Design review: an antibody Fv against Myotis CEACAM21

The target was carcinoembryonic antigen-related cell adhesion molecule 21 (CEACAM21) from Myotis bats, in a sequence that may represent a single domain.

Target sequence: MEFPAAPARRGLVPWLGLLLAGPASVPTLLASNTTVTENEDAVVMTCYTDEIFITWLFNATSLQLKERMKLSRNRRTLTINPVRREDAGNYQCKVSNPVSSTESAPVELYVKY

Starting Fv: VH: DVQLQESGPGLVKPSQSLSLTCSVTGYSITILFEWNWIRQFPGNKLEWMGYIDDKGDTAYNPSLKNRVSITRDTSKNQFFLKLNSVTAEDTARYYCTRFRQGLNYWGQGTLVTVSA VL: DIVMTQSQKFMSTSVGDRVSITCKASQNVYINLAWYQQKPGQSPKLLIYSASQRNTGVPDRFTGSGSGTDFTLTINNMKSEDLADYFCQQDLSDPLTFGAGTKLELK

Computed backbone of the complex, before any changes:
Amino acid sequence: MEFPAAPARRGLVPWLGLLLAGPASVPTLLASNTTVTENEDAVVMTCYTDEIFITWLFNATSLQLKERMKLSRNRRTLTINPVRREDAGNYQCKVSNPVSSTESAPVELYVKY
Amino acid sequence: DVQLQESGPGLVKPSQSLSLTCSVTGYSITILFEWNWIRQFPGNKLEWMGYIDDKGDTAYNPSLKNRVSITRDTSKNQFFLKLNSVTAEDTARYYCTRFRQGLNYWGQGTLVTVSA
Amino acid sequence: DIVMTQSQKFMSTSVGDRVSITCKASQNVYINLAWYQQKPGQSPKLLIYSASQRNTGVPDRFTGSGSGTDFTLTINNMKSEDLADYFCQQDLSDPLTFGAGTKLELK
């Protein structure tokens, strides 16, 4: 749903099982390390999801990729190398399908300097 | 600014090896990204040949994998293309590029002619 | 290999026109699609990455659209400096593959 989908019944107007996608599942975001040292460490964050359309958030807004950041081709992996103090904050992946979107719980990155 | 520049012989005889160097300034080839070789044939067709990444791992176009190797010298911030057993069909302009999201930096390319 | 098809090799256009160049992938590449511009004697330049994102310095008259298998590069208010070859390229999987290109020409 969309709505509470009953099992498909044959003979009903194709309102239900036809064009509806279920709500996007909440993704899980994991980091290789959440406490890292500026200019010495890298961090790898992985978004675990079955959804295809993925965007990344930093402090609840769209992540702006800097030259130190790599987003994998499937968009599920963000690498920051090296980390800088301005990278500290809350990271999320946001996933969507045609009917909904949902965000991971935030992962807070702490940067020592 | 990131800059890439190809160098190497412009004329190679059939059955010999083609060897090219890409010199990179403004960014370390050991950090994050894939460093690619692309060639452009007469008629403008573009073909990806392969890359070497920041960890030194390589991937090659299957159509070329037995003839192509890509290596690097991290102390000089350079990476290299070797293509063995060339024929006239390997005549092309050869580019080195950086992949990040898309191939976002390109050298100016070097023409290599394979001719007897 | 994922085949990228640009069905029109040449397109005639005029300054000020809206031009749309199409690209079709032989299988789903999601949004892993880039567009490149190449002028005579120059290297290709990245215009659009991730199907719709303009690279730094690209004028906003260039827009990319589409996902999956069907993609379009649109040039609004065509300018004379936009006469070039345009290539699409998928970056979902190795080998990276390019379309054969579309050349914009003046009518």

The site centered on target Leu65 to Asn81, with Ile52 and Phe53 alongside. Met69, Lys70, Leu71 and Thr79 lay in strands, while loops carried the charged Lys66, Glu67, Arg68, Arg73 and Arg75. Binder residues are marked VH or VL and numbered sequentially along each chain, not by an antibody scheme. Nothing here rests on measurement; structures and outcomes alike were computed.

The first step was VL L96E in CDR-L3, where the leucine only grazed target Arg73. Built from the starting design, the variant was predicted to be the weaker binder and was dropped. The glutamate did form a salt bridge with Arg73. That arginine already paired with VH Glu34 and VL Asp94, so another acid may have cost more in repulsion and lost hydration than it returned.

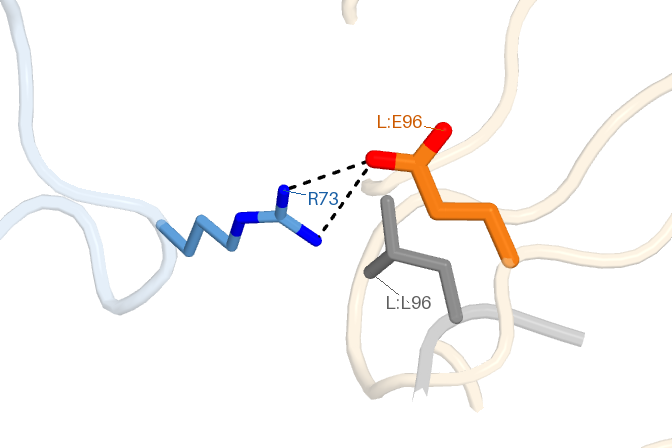
VL L96E beside target Arg73, with the old side chain gray, the new one orange and the target blue. In every panel, a dashed line is a polar contact in that particular model; some don't hold up in repeat predictions, and the text doesn't count them.

Step two made VL D91N in CDR-L3, at an aspartate also in marginal contact with target Arg73. Predicted binding moved downward, and the parent, meaning the best design so far, stayed. The asparagine remained peripheral. VH Gln101 gained packing against target Leu71, but VL Asn32 lost its hydrogen bond to the Arg73 backbone, suggesting that the aspartate helped organize its neighbors.

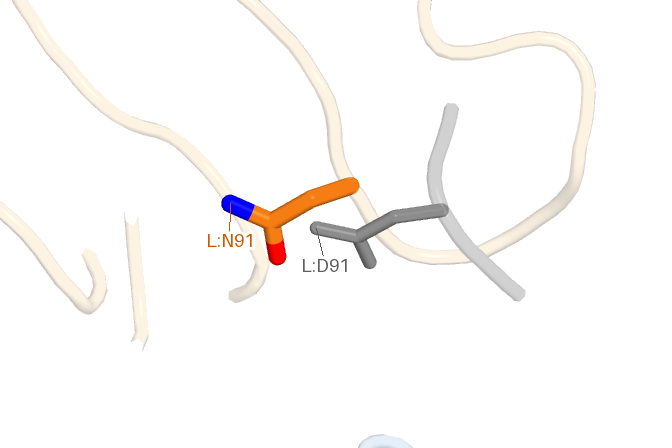
VL D91N, with no target residue near enough to draw.

Step three introduced VL Y30I in CDR-L1, where the tyrosine rested against target Ile52. Bearing this mutation, the Fv was predicted to bind more strongly, and it became the parent. The isoleucine reached both Ile52 and Phe53, probably because a compact, branched side chain fitted this hydrophobic patch better.

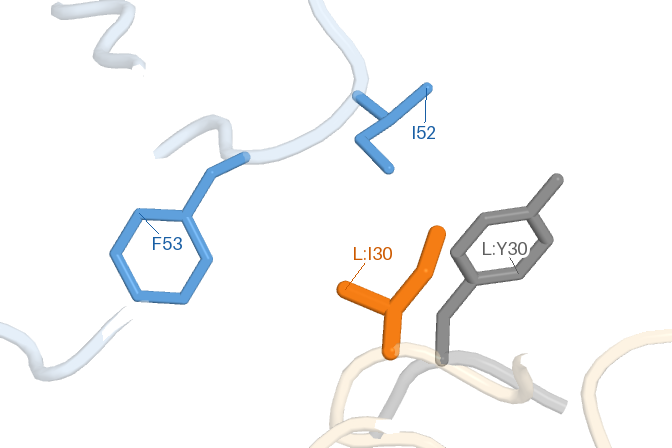
VL Y30I with target Ile52 and Phe53.

Step four, VL D91Y, returned to the aspartate at the fringe of target Arg73. Here the modelled binding was looser than the parent's, and the aspartate was kept. Despite its size, tyrosine made no more than glancing contact with Arg73. Both replacements removed a negative charge near that arginine, which may have been their shared cost.

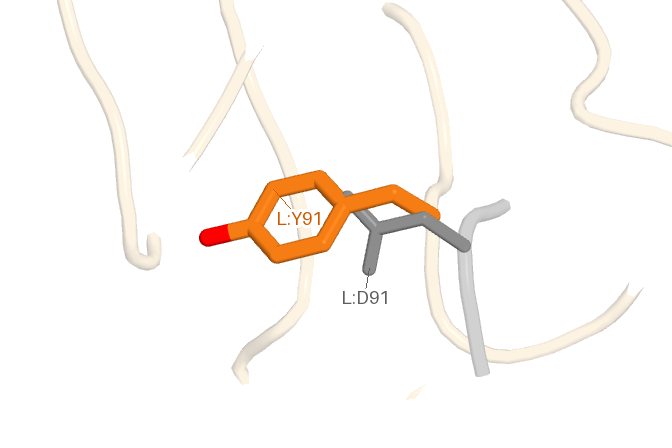
VL D91Y, with no target residue within drawing range.

Step five made VH L32V in CDR-H1. The leucine lay against target Arg68, Met69, Lys70, Thr79 and Asn81, and its backbone hydrogen-bonded to Lys70. The variant was computed to be a weaker binder than its parent and was set aside. Valine kept only the packing with Lys70 and Asn81. VH Tyr27 and Phe33 picked up contacts with target Glu67, as did VH Ile31 with Asn81, but these apparently could not replace the leucine's reach.

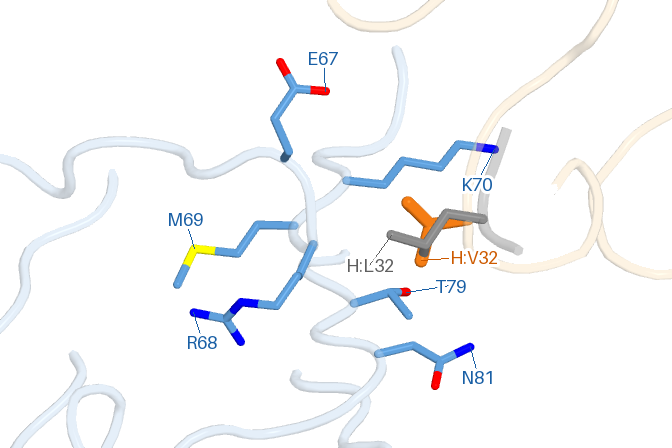
VH L32V among target Glu67, Arg68, Met69, Lys70, Thr79 and Asn81.

Step six was VH I31T in CDR-H1, where the isoleucine just brushed target Asn81. The predicted direction for binding was upward, and the mutation was carried forward. The threonine's backbone hydrogen-bonded to Asn81. VH Tyr27 gained a hydrogen bond to the target Glu67 backbone and VH Asp54 a salt bridge to Lys70, while VH Leu32 lost its backbone bond to Lys70. The smaller residue probably let the loop settle differently.

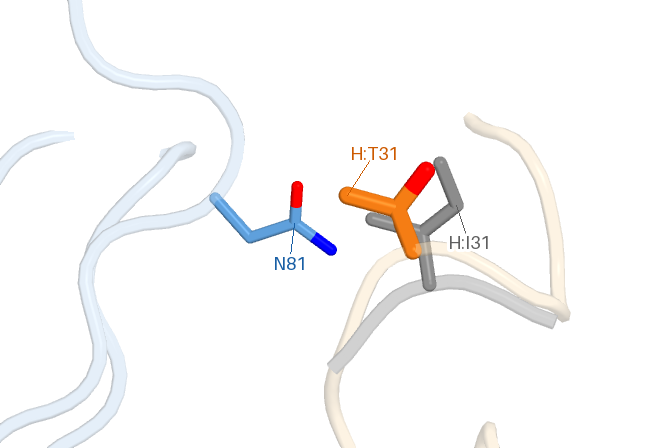
VH I31T next to target Asn81.

Step seven introduced VH Y27K in CDR-H1, replacing a tyrosine that leaned on target Glu67 and hydrogen-bonded to its backbone. With lysine there, the Fv was expected to bind far less strongly, so the parent stood. Lysine hardly reached Glu67, VH Thr31 lost its bond to target Asn81, and VH Phe33 came away from Lys70. The ring seemed to brace the loop in a way that a complementary charge could not.

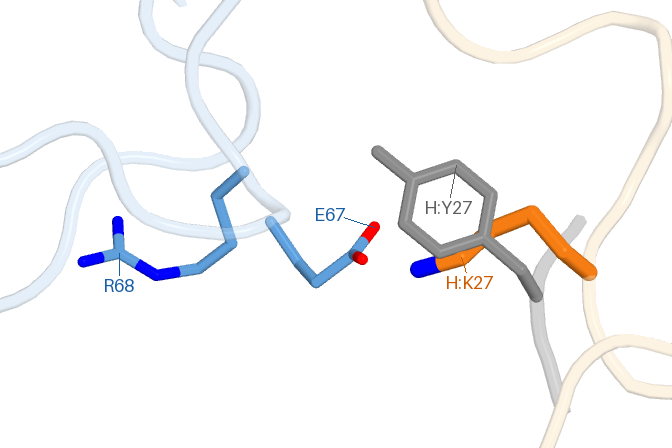
VH Y27K with target Glu67 and Arg68.

Step eight made VH R100L in CDR-H3. The arginine formed a salt bridge with target Glu67 and hydrogen-bonded to the backbones of Leu65 and Lys66. For this mutation the prediction was looser binding, and it was not kept. Leucine only skimmed Lys66 and Met69. Although VH Phe33 gained packing against Glu67, losing the polar contacts likely mattered more.

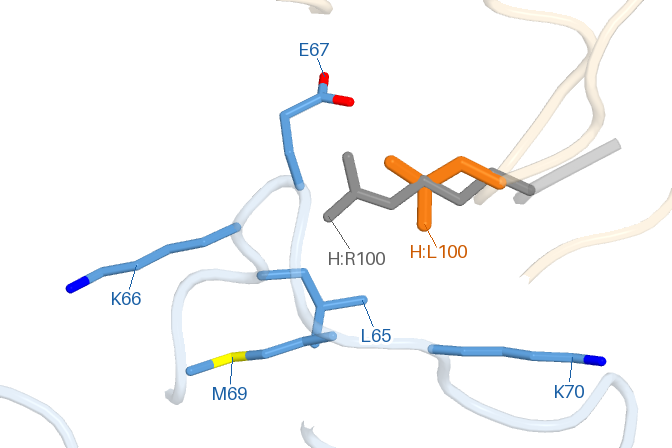
VH R100L with target Leu65, Lys66, Glu67, Met69 and Lys70.

Step nine, VL I30Y, restored the original residue where isoleucine now touched target Ile52. The resulting variant was the weaker predicted binder, and isoleucine stayed. The tyrosine found no lasting contact with the target, in keeping with the preference seen in step three.

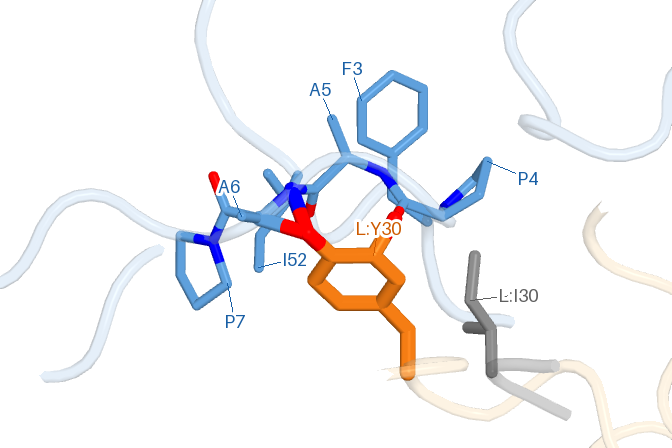
VL I30Y with target Ile52 and the stretch from Phe3 to Pro7.

Step ten combined VH F33M in CDR-H1 with VH R98Y in CDR-H3. The phenylalanine sat against target Met69 and Lys70, and the arginine formed a salt bridge with Glu67. Predicted binding went sharply downward, and both mutations were discarded. The variant could not be placed reliably on the target, so its contacts were unknown. Lost aromatic packing, lost charge pairing or both could have been responsible.

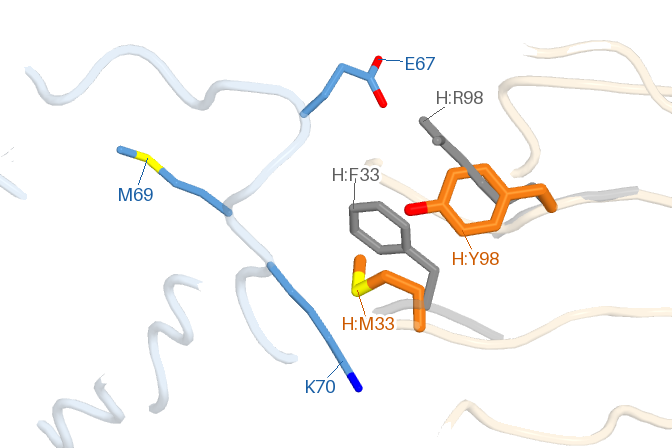
VH F33M and R98Y laid onto the parent's pose, with target Glu67, Met69 and Lys70.

Step eleven paired VH T31A and VH E34K in CDR-H1. The threonine's backbone bonded to target Asn81, and the glutamate formed a salt bridge with Arg73. Carrying both mutations, the Fv was predicted to bind far less strongly and was dropped. No dependable binding geometry emerged. A lysine facing Arg73 would plausibly be repelled, but neither mutation was tested alone.

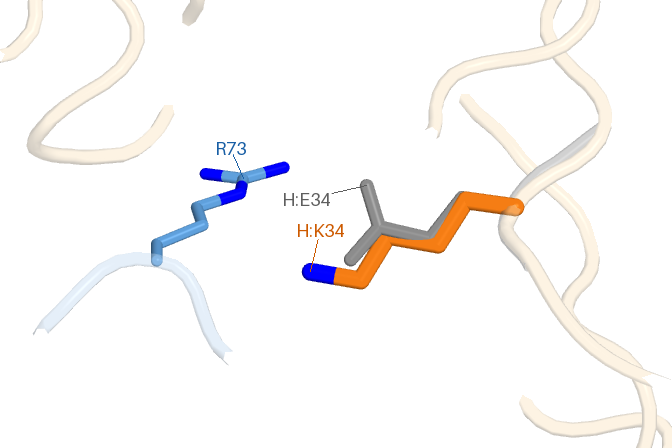
VH E34K laid onto the parent's pose, with target Arg73.

Step twelve combined VH F99L in CDR-H3 with VL Q53N in CDR-L2. The phenylalanine lay against target Arg73, while the glutamine had no consistent target contact. For this pair, modelled binding was tighter, and the variant became the parent. Neither new residue engaged the target steadily. VH Glu34 switched from target Arg73 to Lys70, which VH Asp54 released. VH Leu32 regained its backbone bond to Lys70 but left Asn81, and VH Phe33 added packing against Glu67. This rearrangement may explain the gain, which could not be assigned to either mutation.

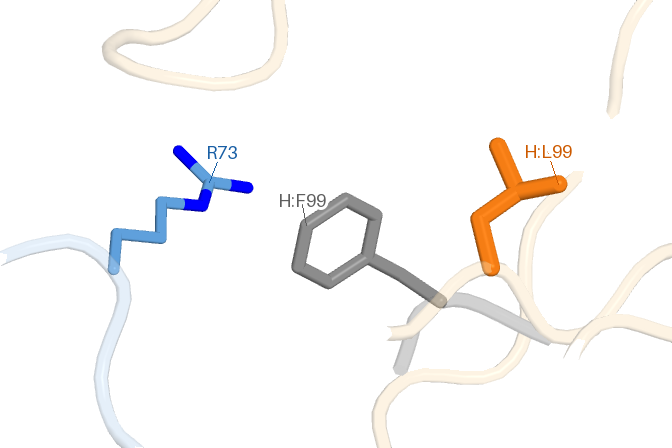
VH F99L beside target Arg73.

Step thirteen made VH F33Y, adding a hydroxyl to a ring that contacted target Glu67 and Lys70. Against the parent, this variant was computed to be the weaker binder, and phenylalanine stayed. Yet the tyrosine hydrogen-bonded to the Glu67 and Met69 backbones and packed against Met69 and Lys70, and VH Gln101 reached target Leu65. The contacts did not explain the decline.

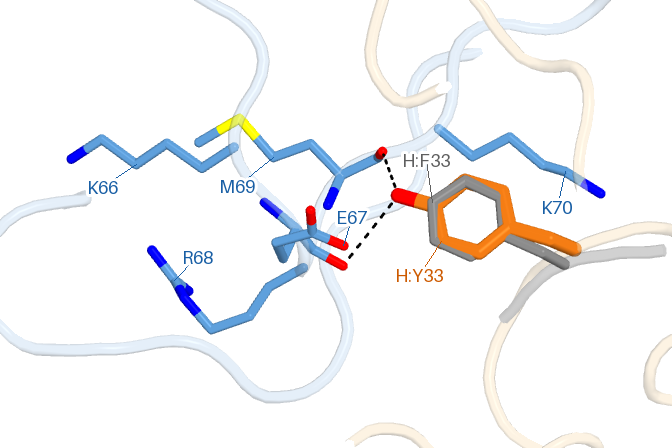
VH F33Y with target Lys66 through Lys70.

Step fourteen was VH R100S. In this parent the arginine pressed against target Lys70, close to the like charges of Lys70 and Arg73. Predicted binding moved upward, and the serine was carried forward. It scarcely contacted Lys70, but VH Glu34 recovered its salt bridge to Arg73 and VH Phe33 reached Met69, while VH Leu32 lost its backbone bond to Lys70. Relief of repulsion was the likely reason. In step eight, by contrast, the arginine had held favorable polar contacts when it was replaced.

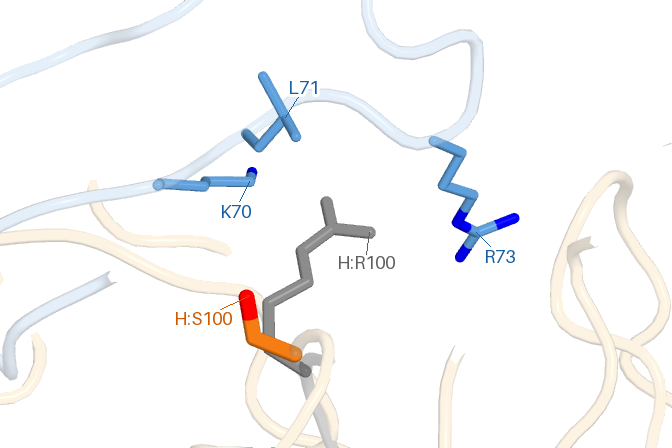
VH R100S with target Lys70, Leu71 and Arg73.

Step fifteen introduced VL L96S at the leucine that grazed target Arg73. With serine in place, the Fv was predicted to bind with about the same strength, and the parent was retained. The serine made no stable target contact, although VL Asp91 gained a salt bridge to Arg73. The position seemed to tolerate a small neutral residue more readily than the earlier acid.

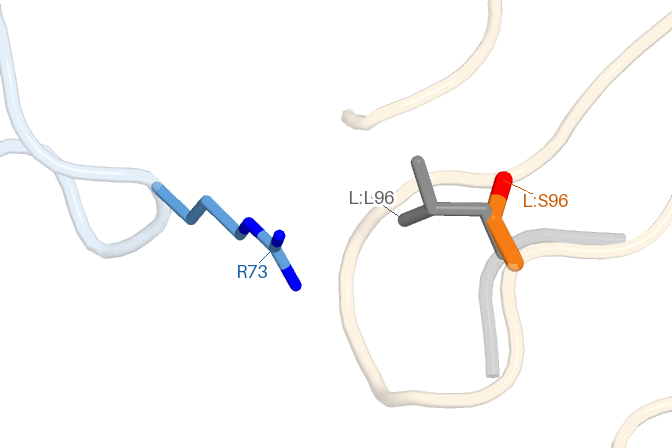
VL L96S near target Arg73.

The best design was the one from step fourteen, carrying VH I31T, F99L and R100S with VL Y30I and Q53N. It was predicted to bind far better than the start, and its interface was modelled with confidence.

Final Fv: VH: DVQLQESGPGLVKPSQSLSLTCSVTGYSITTLFEWNWIRQFPGNKLEWMGYIDDKGDTAYNPSLKNRVSITRDTSKNQFFLKLNSVTAEDTARYYCTRLSQGLNYWGQGTLVTVSA VL: DIVMTQSQKFMSTSVGDRVSITCKASQNVIINLAWYQQKPGQSPKLLIYSASNRNTGVPDRFTGSGSGTDFTLTINNMKSEDLADYFCQQDLSDPLTFGAGTKLELK

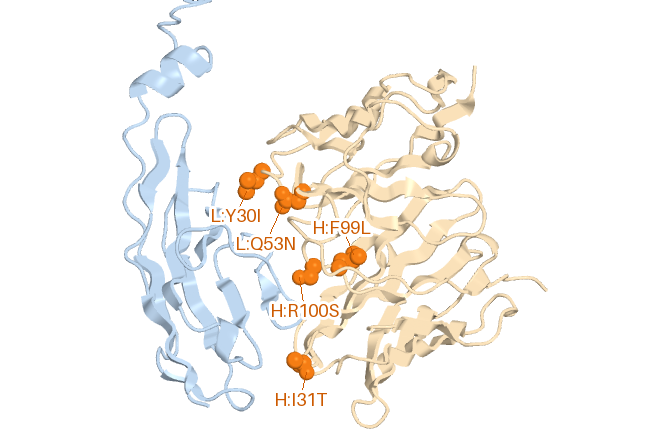
The final complex, with the target pale blue, the binder pale orange and side chains that differ from the start as orange spheres.

Overall, the predictions favored an interface built on CDR-H1: an aromatic VH Tyr27 against target Glu67, a small VH Thr31 at Asn81, the full reach of VH Leu32 across Arg68 to Lys70 and Thr79, and VH Phe33 without a hydroxyl. They also favored a branched, hydrophobic VL Ile30 on target Ile52 and Phe53. Charges in the final model were complementary, with VH Glu34 meeting target Lys70 and Arg73, VL Asp94 meeting Arg73 with VL Asp91 nearby, and VH Arg98 meeting Glu67. VH Leu103 and Tyr105 also packed against Glu67, while VL Ile31, Asn32 and Ser50 held target Arg75.

The predictions argued against shortening VH Leu32, trading VH Tyr27 for lysine, neutralizing VL Asp91 or adding an acid at VL position 96. At VH position 100 they favored arginine while it reached target Glu67, and a small neutral residue once it faced Lys70 and Arg73, where positive charge was best avoided.